Client: The target is a DUF3293 domain-containing protein from a Xanthomonadales bacterium, and its site is crowded with arginines, with aromatic and nonpolar patches between them. How does a small protein satisfy so much positive charge and still pack closely? These are the sequences, the target's first.
Target: MNAIVRPVASREVELRRAFLGSRYQLQLAGEWLDLSLEESNRALLPWLSGDACWAVIGAVNPGARRYPERLNDRRHAALRARCRREGLVVWPARGMAADGSWVEAAWWLSCPDLRGIDHLACRFGQRAVIWGRGGGPAQLRGYPAFTAELDAK
Starting binder, 92 residues: MTKSTAYFAAIEEVFARFGKDPLFARARSFWNRAKARGRLDDDDDDVEDDIVLVLSNAPDDDEDNDDPAFLRLLIFVLDALDRINDEVRRRR

Predicted complex (target, then binder):
Amino acid sequence: MNAIVRPVASREVELRRAFLGSRYQLQLAGEWLDLSLEESNRALLPWLSGDACWAVIGAVNPGARRYPERLNDRRHAALRARCRREGLVVWPARGMAADGSWVEAAWWLSCPDLRGIDHLACRFGQRAVIWGRGGGPAQLRGYPAFTAELDAK
Amino acid sequence: MTKSTAYFAAIEEVFARFGKDPLFARARSFWNRAKARGRLDDDDDDVEDDIVLVLSNAPDDDEDNDDPAFLRLLIFVLDALDRINDEVRRRR
Repeated sequence: MNAIVRPVASREVELRRAFLGSRYQLQLAGEWLDLSLEESNRALLPWLSGDACWAVIGAVNPGARRYPERLNDRRHAALRARCRREGLVVWPARGMAADGSWVEAAWWLSCPDLRGIDHLACRFGQRAVIWGRGGGPAQLRGYPAFTAELDAK
Repeated sequence: MTKSTAYFAAIEEVFARFGKDPLFARARSFWNRAKARGRLDDDDDDVEDDIVLVLSNAPDDDEDNDDPAFLRLLIFVLDALDRINDEVRRRR
């Protein structure tokens, strides 16, 4: 059993599948809105300047490992504080398992380009974020990039 | 004493408490590497947050961070930071 399957490659595939199978939500005007990975997110347009990049970035469970809630709460607040110091406005967001087994607090924000998003994600040790441009669909972005994404083009 | 100096001293006290315990050698190594690279001496106002991130971010190529001793050390660090913050608040 052990020698037949390579757990390392299987772990990356399972992790990517888990991120892509999750729900991502943004809170606007007191309501949670789903962010689509398949279709446009045109409801975002009033909140964006032009064709800006946006992302759901979390600080909790860095490296896709489970950490104590107290640490995660501290990291969640630290991400917001960092964003505010950099002049970024953030909105409450979250990632959720499709089966409802977990919810992770996050922040939705926009930047002129991906460099601001990458900076924050890497600073907070995140394995991946979901991001988009304008009213387009959400996309997965890994740190490091998922092998499947590199092979796609 | 600056706030960053107080945080640094508190964290060193935590590691001194566990410095001879082999169960915490890995966490001490992470801390020493972060100090050597100078990231904790960055001249911004969020040094407390940087300490939390340095100690809790998963290393890319290091061993499994699921070790209960490592997670327990992180909780002790948070306690130390909270004590510093409470002391500052009380003096006001």

Consultant: Each mutation has to be weighed against both demands. Structures and binding outcomes here all come from computation, not from measurement. The starting binder is the first reference, and a variant replaces it only if it is predicted to bind better.

Client: I'd welcome your opinion on whether arginine in place of Ile75 with glutamate in place of Asp82 pushes the affinity of the binder up or down.

Consultant: Down, by prediction, so the reference stays. Both residues are on the binder's helix 4, where Ile75 packs against the target's Pro68 and Asp82 forms a salt bridge with its Arg70. The model gives the variant no reliable placement, so its new contacts can't be read. Glutamate keeps the negative charge, whereas Arg75 adds positive charge near an arginine-rich surface, a possible cause that the pairing leaves untested.

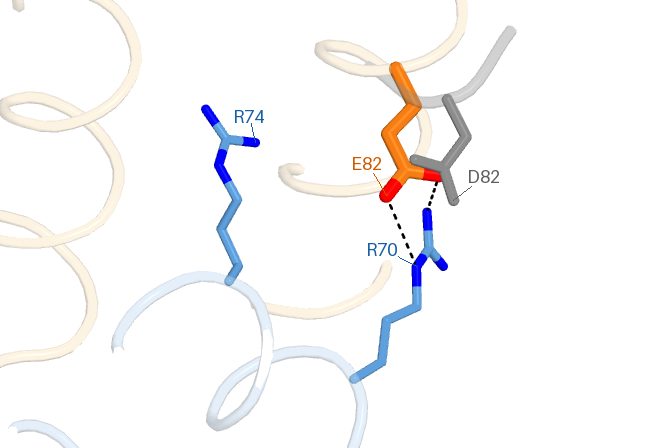
Glutamate in place of the binder's Asp82, with the old side chain in gray, the new one in orange and the target's Arg70 and Arg74 in blue. Each close-up shows one of several predicted models, with close polar atoms joined by dashes; the text counts only contacts that most of the models share.

Client: Consider proline in place of Glu48, aspartate in place of Ser56 and methionine in place of Asp79. Does the trio raise, lower, or preserve binding to the target?

Consultant: It lowers it, by a large predicted margin, and the reference is kept. On helix 3, Glu48 pairs with the target's Arg74, while Ser56 hydrogen-bonds to Arg75, packs on Leu71 and reaches Tyr67 through its backbone. On helix 4, Asp79 pairs with Arg70. The variant's own contacts are unresolved. Two acids facing arginines are gone, which probably hurts, though the three changes can't be separated.

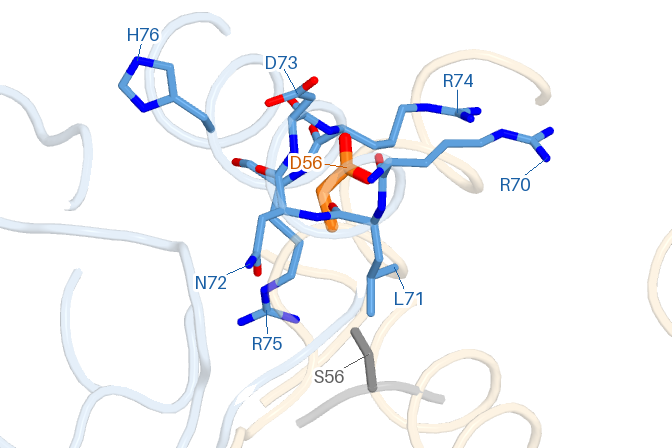
Aspartate in place of the binder's Ser56, laid onto the earlier design's pose, near the target's Leu71, Arg74 and Arg75.

Client: I'm worried that leucine in place of Asp46, glutamate in place of Asp49 and tryptophan in place of Leu78 might wreck binding. Should I be?

Consultant: Yes, binding is predicted to worsen greatly, and the reference doesn't change. Asp46, in a loop, forms salt bridges with the target's Arg82 and Arg85. Asp49 also pairs with Arg85 and packs on Ala78, and Leu78 packs on Arg70 and Leu71. No dependable pose shows what replaces these. Leucine can't carry Asp46's charge and tryptophan is much bulkier than leucine; either may contribute.

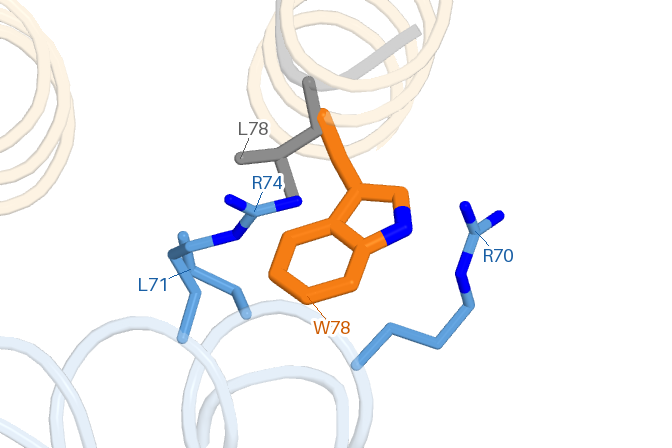
Tryptophan in place of the binder's Leu78, beside the target's Arg70, Leu71 and Arg74.

Client: True or false: relative to the reference, aspartate in place of Asn57, glutamine in place of Leu74 and phenylalanine in place of Leu81 would favor binding to the target.

Consultant: False; the trio is predicted to disfavor binding strongly, so it is dropped. Asn57 hydrogen-bonds to the target's Arg75 and to the backbone of Arg123. Leu74 packs on Tyr67, and Leu81 only grazes Arg74. The variant's placement is too uncertain to show new contacts. Polar glutamine is probably a poorer partner than leucine for an aromatic ring, but its share of the loss is unknown.

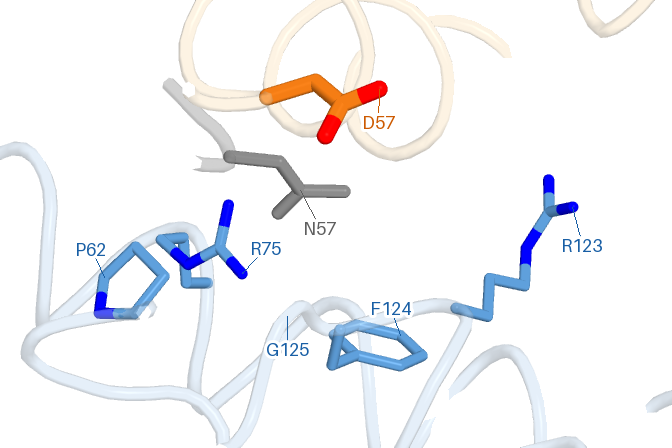
Aspartate in place of the binder's Asn57, near the target's Arg75, Arg123 and Phe124.

Client: I'd like your view on lysine in place of Asp66, phenylalanine in place of Leu78 and isoleucine in place of Leu81. Is affinity pushed up or down?

Consultant: Down, and far down in the predictions; the reference holds. Asp66, in a loop, pairs with the target's Arg65. Leu78 packs on Arg70 and Leu71, and Leu81 has only marginal contact with Arg74. Again the model offers no firm pose. Lysine turns an attraction to Arg65 into a likely repulsion, which is a reasonable suspect but not an isolated one.

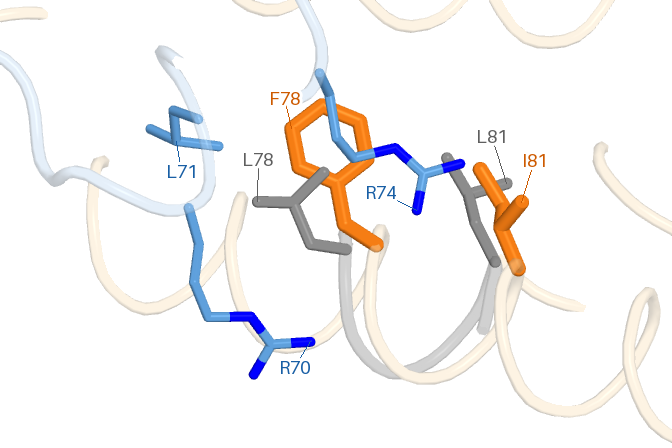
Phenylalanine in place of the binder's Leu78 and isoleucine in place of Leu81, with the target's Arg70, Leu71 and Arg74.

Client: Consider asparagine in place of both Ala58 and Leu74. Does that raise, lower, or preserve binding?

Consultant: It lowers it, with a large predicted drop, and is not carried forward. Ala58 lies lightly against the target's Pro62, Gly63, Arg65 and Tyr67, and Leu74 packs on Tyr67. Where the asparagines would settle is unclear. Both are more polar than what they replace, which may weaken the nonpolar contact around Tyr67.

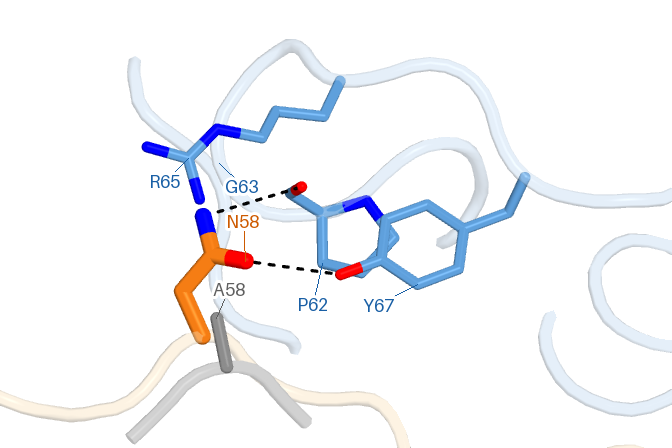
Asparagine in place of the binder's Ala58, close to the target's Pro62, Gly63, Arg65 and Tyr67.

Client: Might arginine in place of Ser56, tyrosine in place of Asp82 and aspartate in place of Asn85 wreck binding?

Consultant: Yes, the predicted loss is large, and the reference remains. Ser56 bonds to the target's Arg75 and Asp82 to its Arg70, while Asn85 has no lasting contact. The variant's interface can't be resolved. Putting arginine near Arg75 and removing the acid near Arg70 both work against charge attraction, so either could matter.

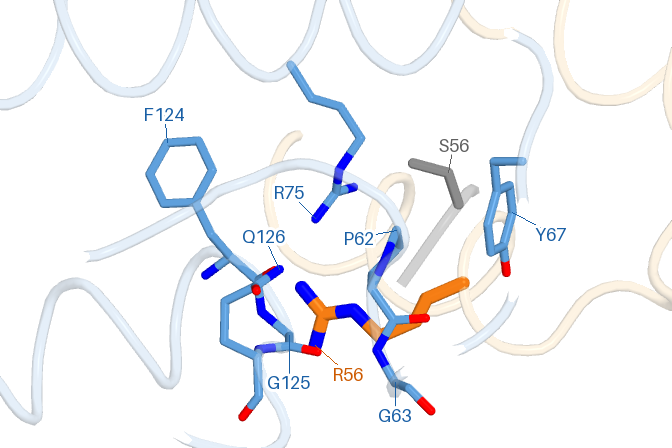
Arginine in place of the binder's Ser56, laid onto the earlier design's pose, near the target's Tyr67, Arg75 and Phe124.

Client: True or false: proline in place of Ser56 with alanine in place of Asp64 would favor binding over the reference.

Consultant: False; binding is predicted to be much weaker, and the variant is set aside. Ser56 supplies a side-chain hydrogen bond to the target's Arg75 and a backbone one to Tyr67; Asp64, in a loop, has no steady contact to lose. New contacts are not established. Proline lacks serine's hydroxyl and fits poorly within a helix, so it is the likelier culprit, though not a proven one.

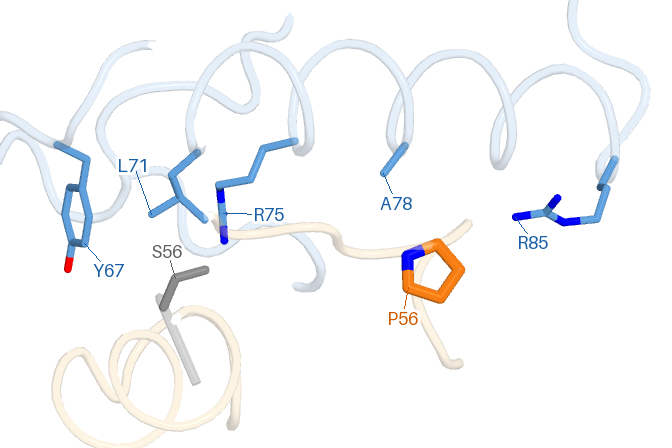
Proline in place of the binder's Ser56, laid onto the earlier design's pose, near the target's Tyr67, Leu71 and Arg75.

Client: Which way does affinity go with glutamine in place of Leu74 and leucine in place of Asp82?

Consultant: Down, again by a wide predicted margin, leaving the reference in place. Leu74 packs on the target's Tyr67 and Asp82 pairs with Arg70. No trustworthy pose shows the replacements. The swap puts a polar group where a nonpolar one packed and a nonpolar one where a charge paired, a plausible double cost.

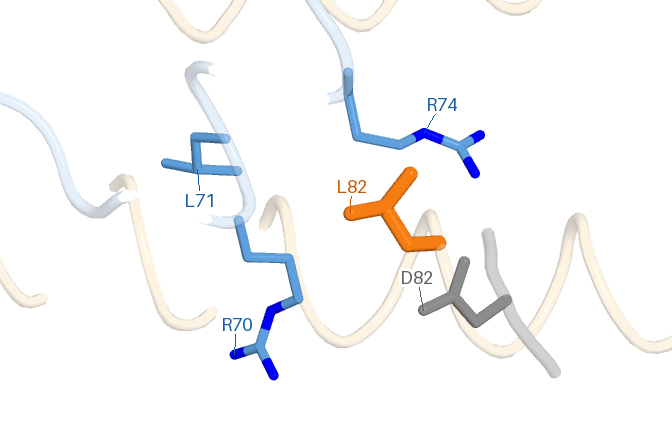
Leucine in place of the binder's Asp82, with the target's Arg70, Leu71 and Arg74.

Client: Consider leucine in place of Asp50 and phenylalanine in place of Leu53. Is binding raised, lowered, or preserved?

Consultant: Lowered, and heavily, in the predictions; the reference is retained. On helix 3, Asp50 pairs with the target's Arg123, and Leu53 packs on Arg75 and Phe124. The altered contacts remain unknown. Losing Asp50's charge beside an arginine is a likely cost, but the larger phenylalanine may also play a part.

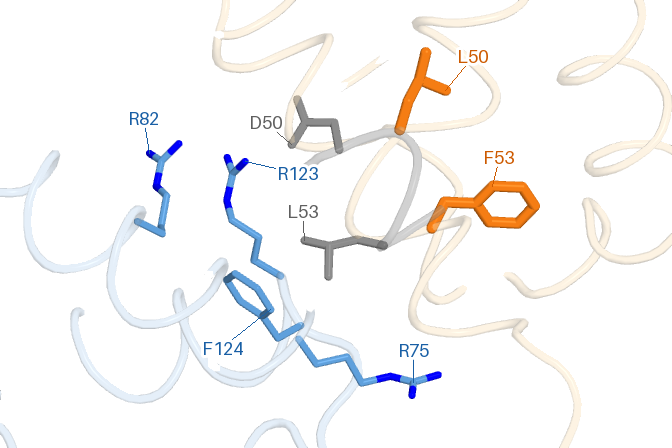
Phenylalanine in place of the binder's Leu53 and leucine in place of Asp50, near the target's Arg75, Arg123 and Phe124.

Client: Should I worry about serine in place of Glu48, tyrosine in place of Leu81 and alanine in place of Asn85?

Consultant: Yes, binding is predicted to fall sharply, so nothing is carried forward. Glu48 packs on the target's Arg74 and forms a salt bridge with it. Leu81 just brushes that arginine, and Asn85 has no steady contact. The variant's pose is unsettled. Serine has no charge to offer Arg74, which may explain part of the loss.

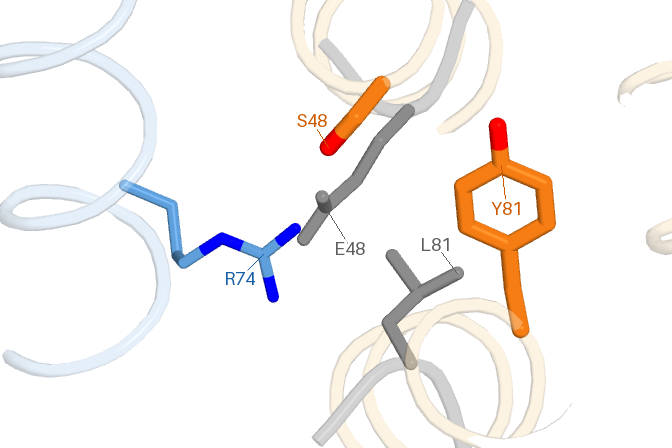
Serine in place of the binder's Glu48 and tyrosine in place of Leu81, beside the target's Arg74.

Client: True or false: serine in place of Glu48 and glutamate in place of Ser56 would favor binding.

Consultant: False; the pair is predicted to disfavor it strongly, and the reference stands. Glu48 pairs with the target's Arg74, and Ser56 bonds to Arg75 and packs on Leu71. No clear new contacts emerge. The acid at 56 might be expected to suit Arg75, yet it doesn't rescue the pair. Losing Glu48's charge may matter, but the contacts don't settle it.

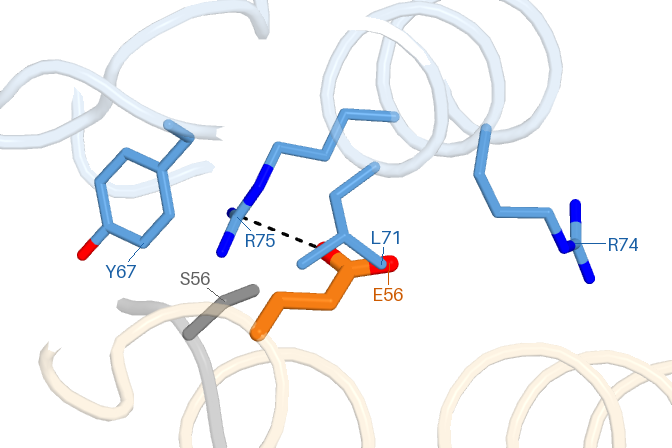
Glutamate in place of the binder's Ser56, near the target's Tyr67, Leu71, Arg74 and Arg75.

Client: What do threonine in place of Asn57 and histidine in place of Asp82 do to affinity, up or down?

Consultant: Down, with another large predicted loss; the reference is unchanged. Asn57 hydrogen-bonds to the target's Arg75 and to the backbone of Arg123, and Asp82 pairs with Arg70. What the new side chains touch is undetermined. Histidine lacks aspartate's negative charge, a likely handicap beside arginine, while threonine's effect can't be separated.

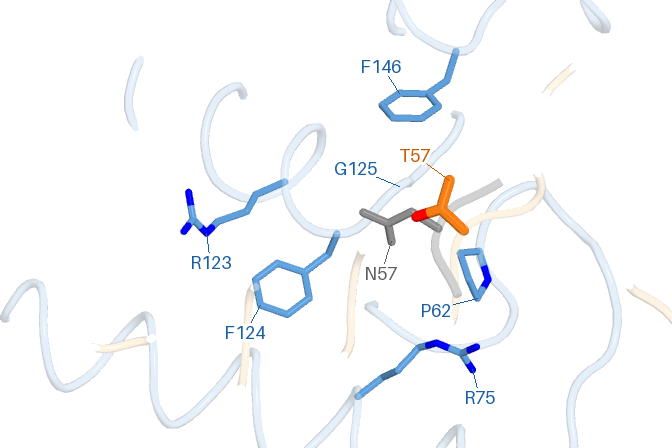
Threonine in place of the binder's Asn57, with the target's Arg75, Arg123 and Phe146.

Client: Consider glutamate in place of Val52, methionine in place of Leu53 and phenylalanine in place of Ser56. Does this raise, lower, or preserve binding?

Consultant: It lowers it greatly, according to the predictions, and the reference persists. Val52 packs on the target's Arg74, Leu53 on Arg75 and Phe124, and Ser56 bonds to Arg75. The variant has no pose worth reading in detail. Phenylalanine is far larger than serine and can't replace its hydrogen bond, which is one probable problem among three changes.

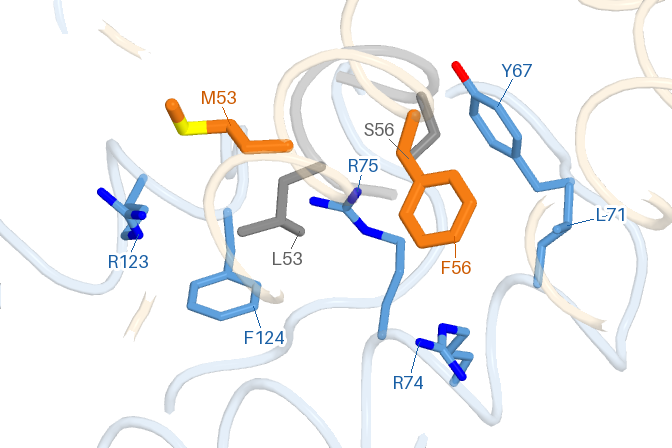
Phenylalanine in place of the binder's Ser56 and methionine in place of Leu53, near the target's Leu71, Arg75 and Phe124.

Client: I'm worried that alanine in place of both Pro59 and Asp60 might wreck binding. Should I be?

Consultant: No, it is predicted to enhance it, and this variant becomes the reference. Neither original residue, near the end of helix 3, holds the target steadily. Now Ala60 packs on Pro62 and its backbone hydrogen-bonds to Tyr67, while Ala59 makes slight contact with Arg65 and Tyr67. Elsewhere, Arg33 gains a salt bridge with Asp151, Phe30 packs on Thr147 and Asn57 on Gly125; Ser56 loses its backbone bond to Tyr67, and Asp46 its packing on Arg85. Small alanines probably allow a closer approach, but the two aren't separated.

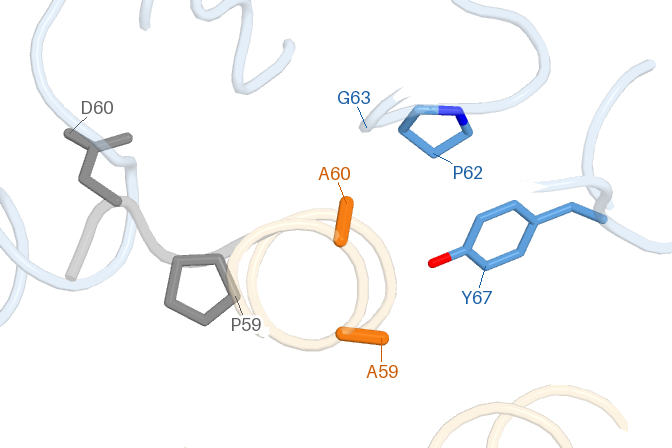
Alanine in place of the binder's Asp60 and Pro59, with the old binder laid onto the new pose, near the target's Pro62, Gly63 and Tyr67.

Client: True or false: relative to this new reference, histidine in place of Phe30, leucine in place of Arg39 and arginine in place of Asp67 would favor binding.

Consultant: True; binding is predicted to improve, and the trio is carried forward. On helix 2, His30 keeps the packing on the target's Thr147 but loses Leu150. In a loop, Leu39 gives up Arg39's bond to the backbone of Glu149 and packing on Leu150, and packs on Phe146 instead. On helix 4, Asp67 had no steady contact; Arg67 packs on Arg65 and Tyr67 and hydrogen-bonds to Tyr67 and the backbone of Arg66. Those contacts may outweigh its like charge near Arg65, though no single mutation earns the credit.

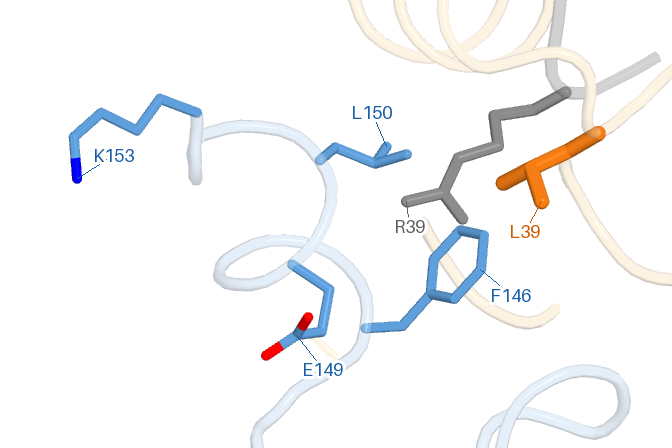
Leucine in place of the binder's Arg39, near the target's Phe146, Glu149 and Leu150.

Client: I'd welcome your opinion on glutamine in place of Asp46, leucine in place of Val54 and aspartate in place of Asn57. Up or down?

Consultant: Down, by a large predicted margin, so the reference stays. This time the contacts are readable. Gln46 still packs on and hydrogen-bonds to the target's Arg85, but the salt bridges with Arg82 and Arg85 are gone. Asp57 gains one with Arg75 while losing the bond to Arg123's backbone and the packing on Gly125 and Phe146. Leu54 loses a faint touch on Phe146. Away from the mutations, Arg33's salt bridge with Asp151 and Arg37's bond to the backbone of Ala152 disappear. One new charge pair probably doesn't repay all that.

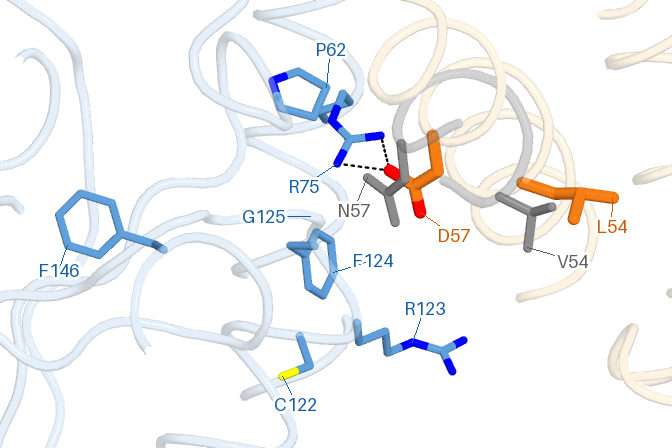
Aspartate in place of the binder's Asn57 and leucine in place of Val54, near the target's Arg75, Arg123 and Phe146.

Client: Consider glutamine in place of Asp50 and isoleucine in place of Val54. Does binding rise, fall, or hold?

Consultant: It falls far in the predictions, and the reference is kept. Asp50 forms salt bridges with the target's Arg82 and Arg123; Gln50 merely skims Arg123. Ile54 loses Val54's slight touch on Phe146. Asp41 and Asp49 pick up salt bridges with Arg82 and Arg74, and Ile75 packs on Leu71, but Arg37's bond to Ala152's backbone, Ser56's packing on Leu71 and Leu78's backbone bond to Arg70 are lost. Asp50's missing charge is the likeliest cause, though not an isolated one.

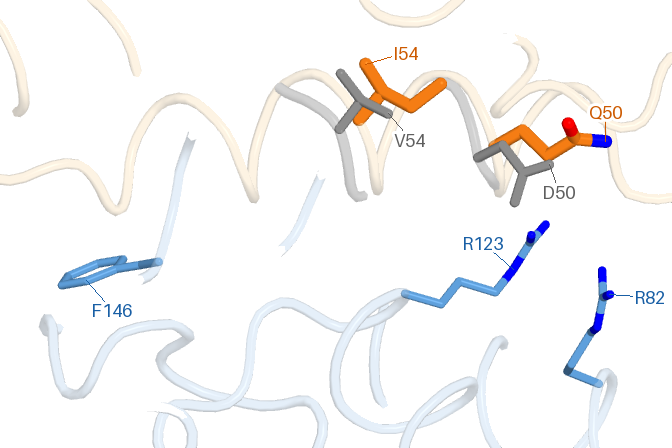
Glutamine in place of the binder's Asp50 and isoleucine in place of Val54, near the target's Arg82, Arg123 and Phe146.

Client: Which design ends up best?

Consultant: The reference carrying His30, Leu39, Ala59, Ala60 and Arg67, which is predicted to bind far better than the starting binder.
Best design: MTKSTAYFAAIEEVFARFGKDPLFARARSHWNRAKARGLLDDDDDDVEDDIVLVLSNAAADDEDNDRPAFLRLLIFVLDALDRINDEVRRRR

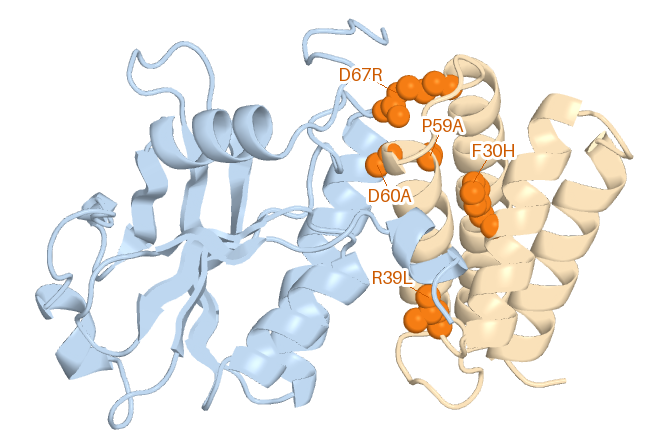
The whole final complex, with the target in pale blue, the binder in pale orange and the side chains that differ from the start as orange spheres.

Client: What, then, does this target want from a binder?

Consultant: The predictions favor acids facing its arginines: Asp44, Asp46, Glu48, Asp49 and Asp50 toward Arg74, Arg82, Arg85 and Arg123, and Asp79 and Asp82 toward Arg70 and Arg74. Every variant that removes an acid at 46, 48, 50, 79 or 82 is predicted to be far worse, always alongside other mutations. Extra acid is no cure-all: aspartate or glutamate at 56, and aspartate at 57, sit in losing variants too.

Between the charges, they favor keeping Leu53, Leu71 and Leu78 as nonpolar packing, small Ser56, and Asn57 for its hydrogen bonds. At 59 and 60, small alanines suit the surface by Pro62 and Tyr67. Arg67 shows that a positive residue can be tolerated where it finds other partners, while Arg33 has the target's Asp151 to pair with.

What to avoid, with the doubt that combined mutations leave, is neutral replacements for the arginine-facing acids, bulky or helix-breaking residues at 56, and polar ones at 74.